# Side-chain choices in a minibinder for an Acinetobacter SMEK domain protein

The target is a SMEK domain-containing protein from Acinetobacter radioresistens, or possibly one domain of it. Its site is a largely helical surface, approached here by a 65-residue minibinder. All structures and binding outcomes in this study are computed rather than measured.

Target sequence: MNNEIIMGQIKRALGSLSFEVSMSTSLNQLSINVHAEQFFVELLNELFNYNLVNTNFEEQNAASIDLLDEDNRIAIQVTSDSSLNKVRQTLNKFCERNFNKKVDRLIILNLIKKTKHKEVTLGETDFKVNLKEDIWDYTDLLAEINNLEIDKLIQIHELINKHLNPRV

Starting binder: HLSPNDIILISLFWRAPNGETDVFTLRFPPSLTERQIRRVIREGRKHFRELGVTIDHEVVRIRRN

The site runs from the target's basic Lys11 and Arg12, past the small Gly15 and Ser16, to the hydrophobic Phe19, Met23 and Leu27. The starting binder covers it with two strands, a helix and adjoining loops. Each variant is made from the best design so far and compared with it.

## 1. L51M

Replacing the binder's helical Leu51 with methionine decreases predicted affinity. Leucine rests against the target's Lys11 and Gly15. Methionine keeps both contacts and adds a backbone hydrogen bond to Lys11, so no lost contact explains the result. Its longer, more flexible chain may cost more to hold in place.

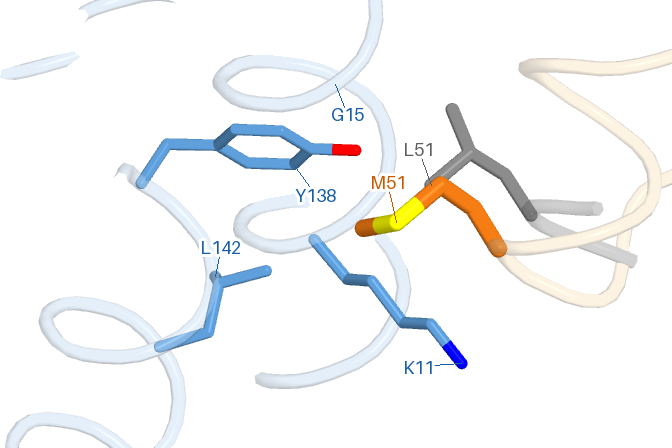
L51M near the target's Lys11, Gly15, Tyr138 and Leu142, with the old side chain gray, the new one orange and target residues blue. Throughout, dashed lines are the polar contacts of just the one model drawn; only those that persist from model to model count as bonds in the text.

## 2. L51R

With arginine at the same position, the design ranks lower. Arg51 forms a hydrogen bond with the target's Tyr138 but gives up the packing on Lys11 and Gly15. Elsewhere, the binder's Glu20 gains a salt bridge to the target's Arg12, while its Phe48 leaves Ser16 and Phe19. The new polar contacts apparently do not repay the lost packing.

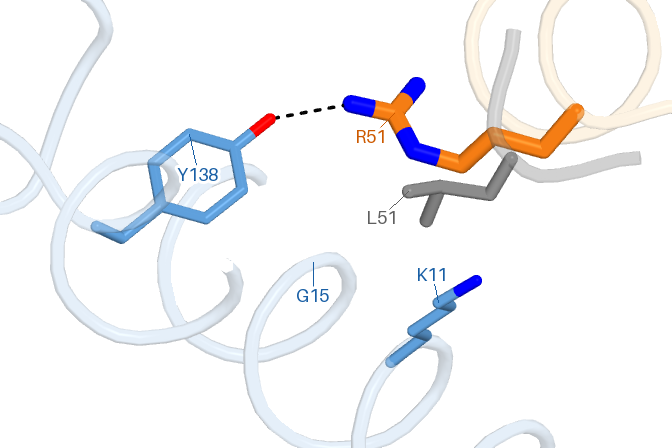
L51R with the target's Lys11, Gly15 and Tyr138.

## 3. L51Y

Predicted affinity decreases with tyrosine at position 51. The new residue touches the target's Gly15 and both packs against and hydrogen-bonds to Tyr138, but it loses Lys11, and the binder's His47 stops packing on Gly15. All three replacements reach farther than leucine, which suggests that a compact side chain fits best. Leu51 stays.

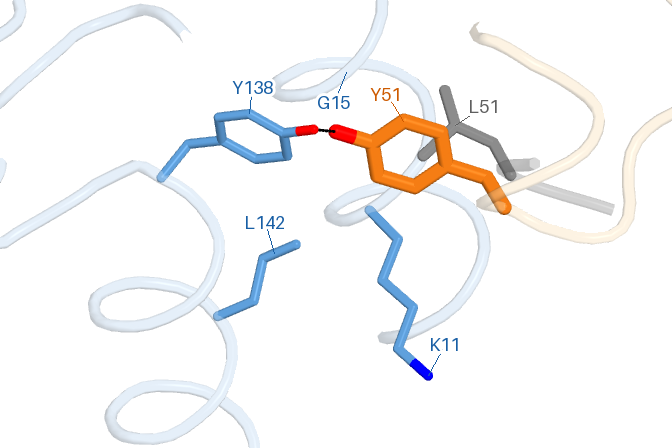
L51Y beside the target's Lys11, Gly15, Tyr138 and Leu142.

## 4. R49A

Trimming the binder's helical Arg49 to alanine increases predicted affinity. Neither residue makes a steady contact with the target, so the effect is presumably indirect. The binder's Glu20 gains a salt bridge to the target's Arg12, although that pair also formed in two lower-ranking variants. Removing a positive charge may ease the approach to a basic patch. R49A is carried forward.

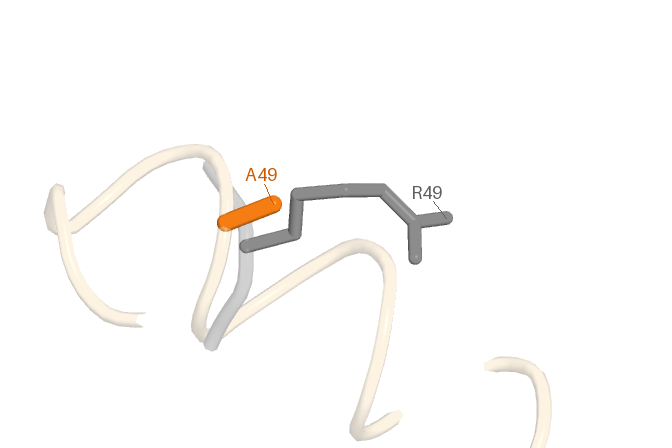
R49A, with no target residue close enough to be drawn.

## 5. I7T

Threonine in place of Ile7, on the binder's first strand, leaves predicted affinity about the same. Neither side chain engages the target steadily, and both have the branched shape that suits a strand. The binder's Leu32 loses its contact with the target's Leu27 at no evident cost. Ile7 is retained.

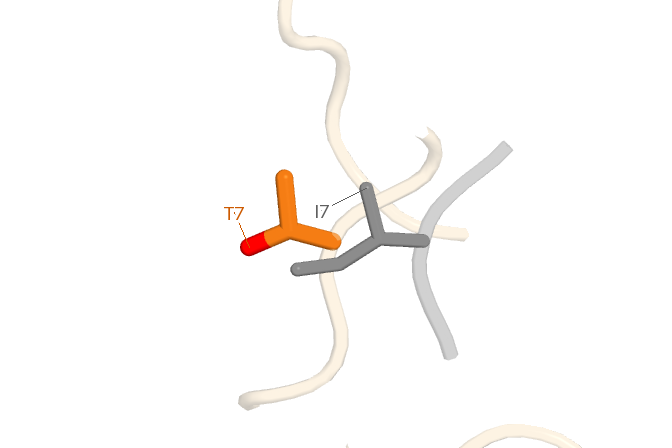
The I7T site, too far from the target for any of its residues to appear.

## 6. N18R

The variant with arginine at the binder's loop position 18 ranks lower. Asn18 has no steady target contact, and arginine only grazes the target's Met1 and Ile5. Packing around the target's Phe19 rearranges, and the salt bridge from the binder's Glu20 to Arg12 disappears. The added positive charge may disturb the pose while finding no useful partner.

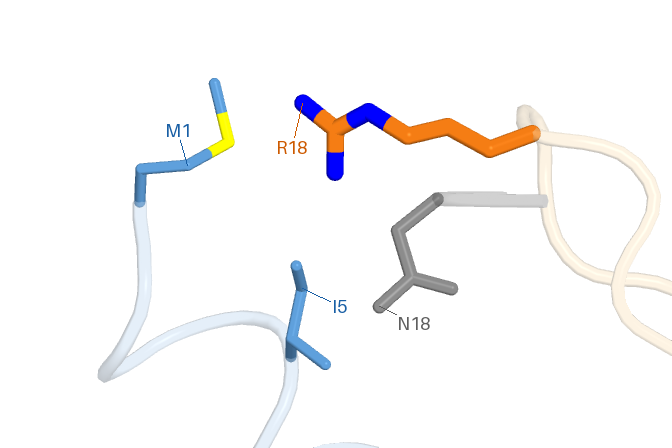
N18R near the target's Met1 and Ile5, with the old binder laid onto the new pose.

## 7. E50M

Predicted affinity hardly moves when the binder's helical Glu50 becomes methionine. A salt bridge to the target's Lys113 gives way to a faint contact with Lys11. Exposed ion pairs often contribute little because water solvates the separate charges well, and that may be true here. The mutation is not kept.

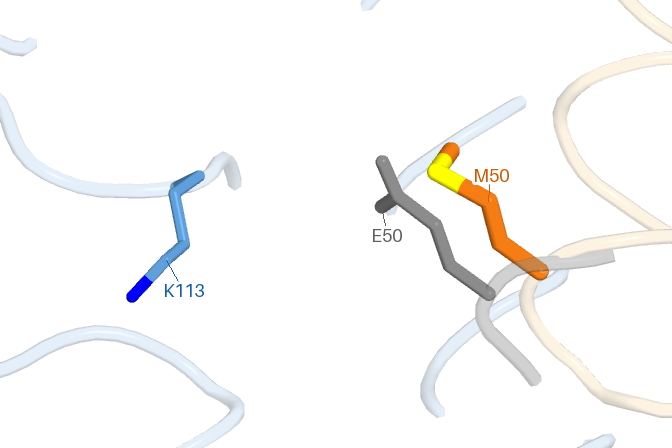
E50M and the target's Lys113.

## 8. L26Y

Tyrosine in place of Leu26, on the binder's second strand, brings a large increase in predicted affinity. Leucine lies against the target's Phe19 and Met23. Tyrosine keeps Phe19, exchanges Met23 for the target's Glu20, and adds a hydrogen bond to Ser16. A ring tipped with a hydroxyl plausibly suits this boundary between hydrophobic and polar surface.

The binder's other residues adjust too. Asp22 forms a salt bridge with the target's Arg12, Phe24 moves from Phe19 to Arg12, and Val40 gains a contact with Phe19 as Phe48 loses one. R49A+L26Y becomes the best design so far.

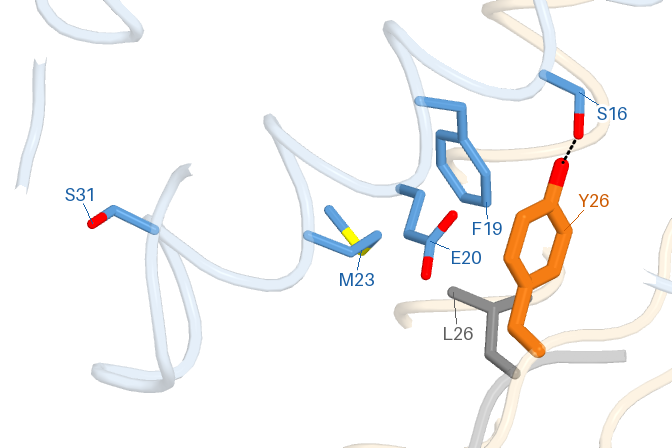
L26Y among the target's Ser16, Phe19, Glu20, Met23 and Ser31.

## 9. H47T

Changing the binder's helical His47 to threonine decreases predicted affinity. Histidine lies across the target's Gly15, Ser18 and Phe19 and hydrogen-bonds to the backbone of Gly15, which has no side chain to shield it. Threonine keeps only Phe19, probably because it is too short to span this surface. Both salt bridges to the target's Arg12 also go.

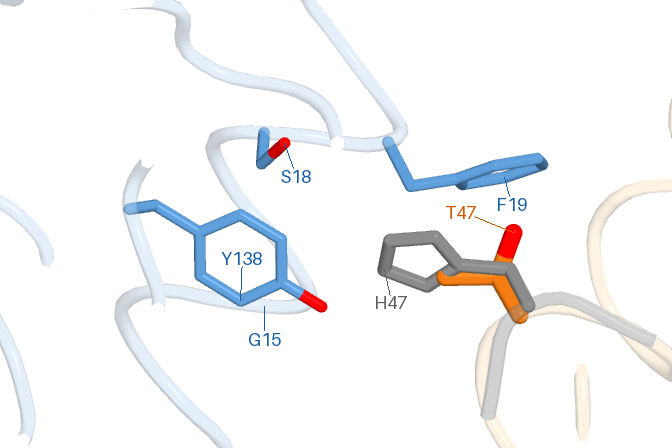
H47T facing the target's Gly15, Ser18, Phe19 and Tyr138.

## 10. G44F

The design ranks far lower with phenylalanine at the binder's helical Gly44. Glycine just brushes the target's Phe19, whereas the new ring packs against it. However, the binder's Tyr26 switches its hydrogen bond from Ser16 to the target's Glu20, and His47 loses its hold on Gly15. The added bulk seems to push these neighbors out of position.

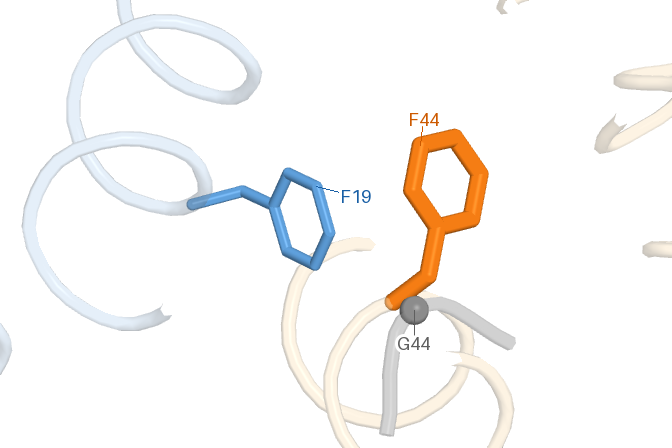
G44F next to the target's Phe19.

## 11. W14Q

Glutamine at Trp14, on the binder's first strand, decreases predicted affinity. Tryptophan packs against the target's Arg12, while glutamine makes only marginal contact, and nothing else changes at the interface. Glutamine is smaller and more polar, and this variant alone cannot show which difference matters.

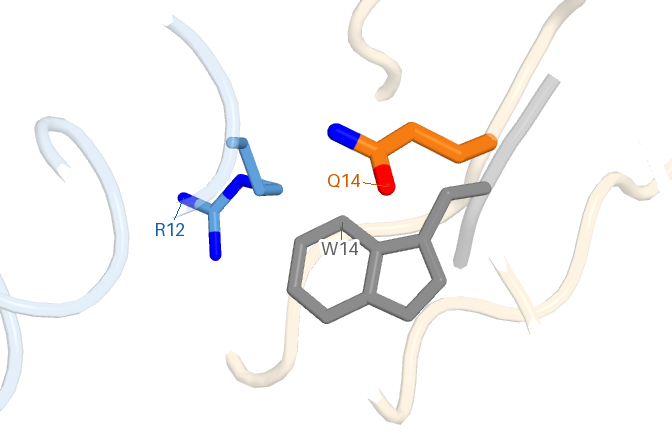
W14Q beside the target's Arg12.

## 12. F48V

Predicted affinity decreases sharply when the binder's helical Phe48 becomes valine. Phenylalanine covers the target's Gly15 and Ser16, small residues that leave room for a broad ring. The valine variant cannot be placed reliably on the target, so its contacts are uncertain. A short side chain probably leaves a gap, and valine's poor helix propensity may add to the cost.

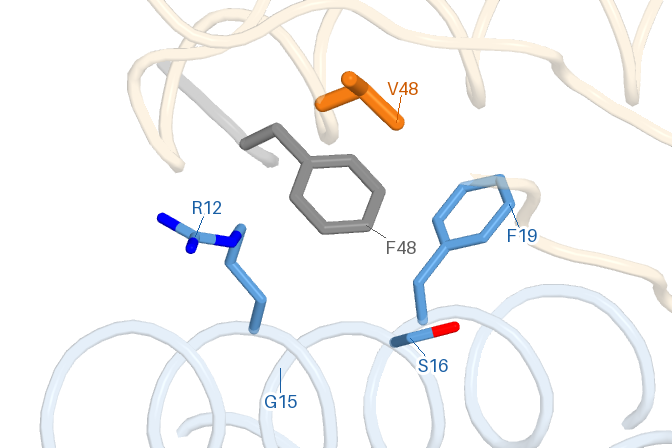
F48V with the target's Arg12, Gly15, Ser16 and Phe19.

## 13. R27Q

Exchanging Arg27 on the binder's second strand for glutamine leaves the ranking essentially unchanged. Arginine leans on Val168, the target's last residue, whereas glutamine only skims Leu30. The contact with the chain end appears dispensable, and Arg27 remains.

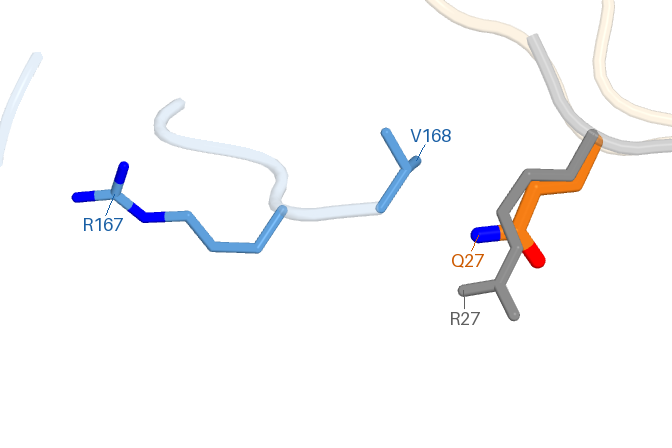
R27Q near the target's Arg167 and Val168.

## 14. W14L

With leucine at position 14, predicted affinity is about level. Tryptophan's packing on the target's Arg12 is lost, and leucine makes no steady target contact, so losing Arg12 cannot by itself explain the glutamine result. Leucine may preserve hydrophobic packing within the binder, or new contacts may compensate, including the binder's Phe24 on Ala13 and Phe48 on Phe19. Trp14 stays.

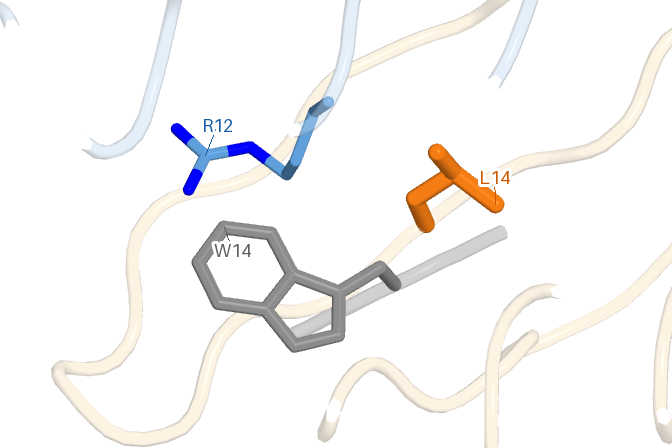
W14L and the target's Arg12.

## 15. F24Y

Tyrosine at Phe24, on the binder's second strand, ranks lower. Both rings pack against the target's Arg12 and Ser16, but the added hydroxyl finds no hydrogen-bond partner on the target. The binder's Asp22 loses its salt bridge to Arg12 while a few other contacts appear. The cause is uncertain, though partly burying an unpaired hydroxyl could account for it.

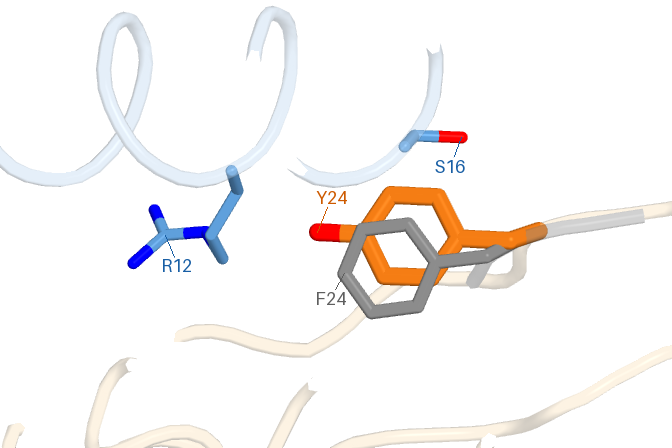
F24Y against the target's Arg12 and Ser16.

## 16. E43D

Shortening the binder's helical Glu43 to aspartate makes little difference to predicted affinity. Glutamate packs on the target's Phe19 and Met23, while aspartate reaches only Phe19. The extra reach seems to matter little, perhaps because the binder's Val40 also covers Met23. Glu43 is kept.

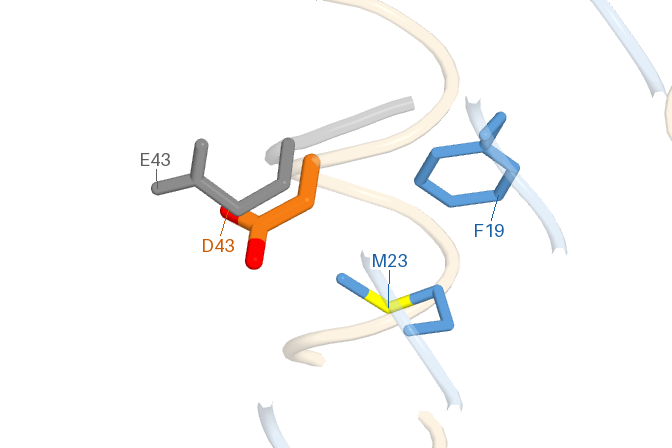
E43D alongside the target's Phe19 and Met23.

## 17. Y26M

A large decrease in predicted affinity follows when methionine replaces the binder's Tyr26. Methionine still packs on the target's Phe19 and Glu20, but the hydrogen bond to Ser16 is gone. The binder's Asp22 and Phe24 also release Arg12. Together with the leucine comparison, this suggests that hydrophobic contact alone is insufficient here, although neither variant separates the ring's contribution from the hydroxyl's.

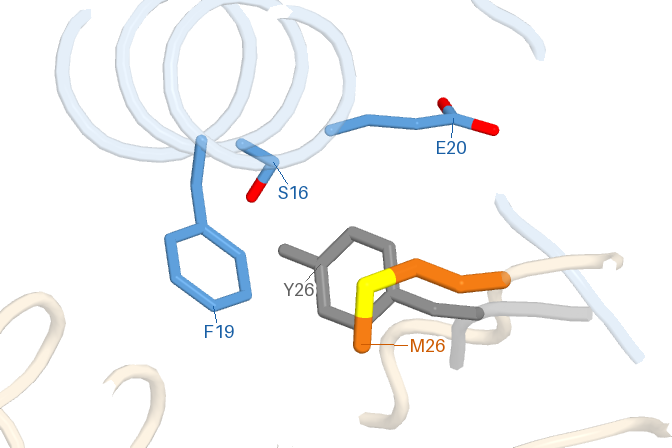
Y26M with the target's Ser16, Phe19 and Glu20.

## 18. F28H

Histidine at Phe28, on the binder's second strand, ranks about equally. Phenylalanine packs against the target's Leu27, while the smaller, more polar ring only grazes Leu27 and Gln29. This end of the interface appears tolerant, possibly because the binder's Leu32 and Gln36 also meet Leu27. The mutation is not adopted.

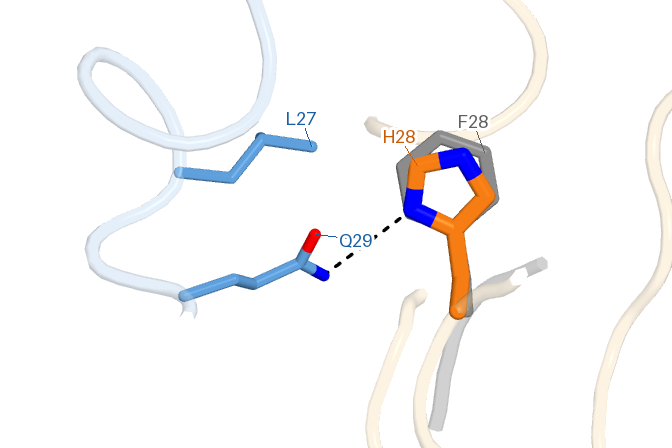
F28H near the target's Leu27 and Gln29.

## 19. R27D

Reversing the charge at the binder's Arg27 with aspartate leaves predicted affinity much as it was. The contact with the target's Val168 vanishes and none replaces it at this position, consistent with the glutamine result. The binder's Asp22 also loses its salt bridge to Arg12, so that pair looks dispensable, and its loss is unlikely to explain F24Y alone. Arg27 stays.

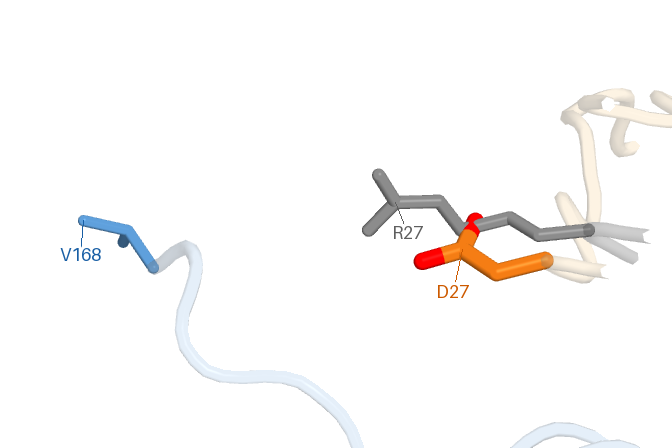
R27D and the target's Val168.

## What the target wants from a binder

The best design overall is R49A+L26Y. It ranks far higher than the starting binder, and its interface is predicted with confidence.

Final binder: HLSPNDIILISLFWRAPNGETDVFTYRFPPSLTERQIRRVIREGRKHFAELGVTIDHEVVRIRRN

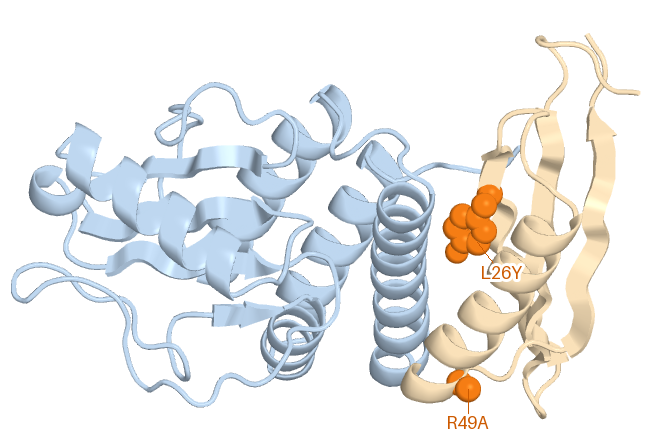
The final complex, with the target pale blue, the binder pale orange and the side chains that differ from the start as orange spheres.

The predictions favor close coverage of the target's Gly15, Ser16 and Phe19. On the binder, this calls for tyrosine at 26 to pack on Phe19 and hydrogen-bond to Ser16, a broad ring at 48 over Gly15 and Ser16, and histidine at 47 to reach the Gly15 backbone. Glycine at 44 appears to leave these residues the room they need.

Toward the target's Lys11 and Arg12, the predictions favor leucine at binder position 51, phenylalanine at 24 and a hydrophobic residue at 14. Alanine is preferred to arginine at 49, despite making no steady contact. Positions 7, 27, 28, 43 and 50 tolerate the replacements tried, and no single salt bridge is shown to be essential.

The changes to avoid, by these predictions, are bulk at 44, shorter side chains at 47 or 48, longer ones at 51, a purely aliphatic one at 26, a hydroxyl on the ring at 24, glutamine at 14 and arginine at 18. An added contact seems to help only when the central packing can accommodate it.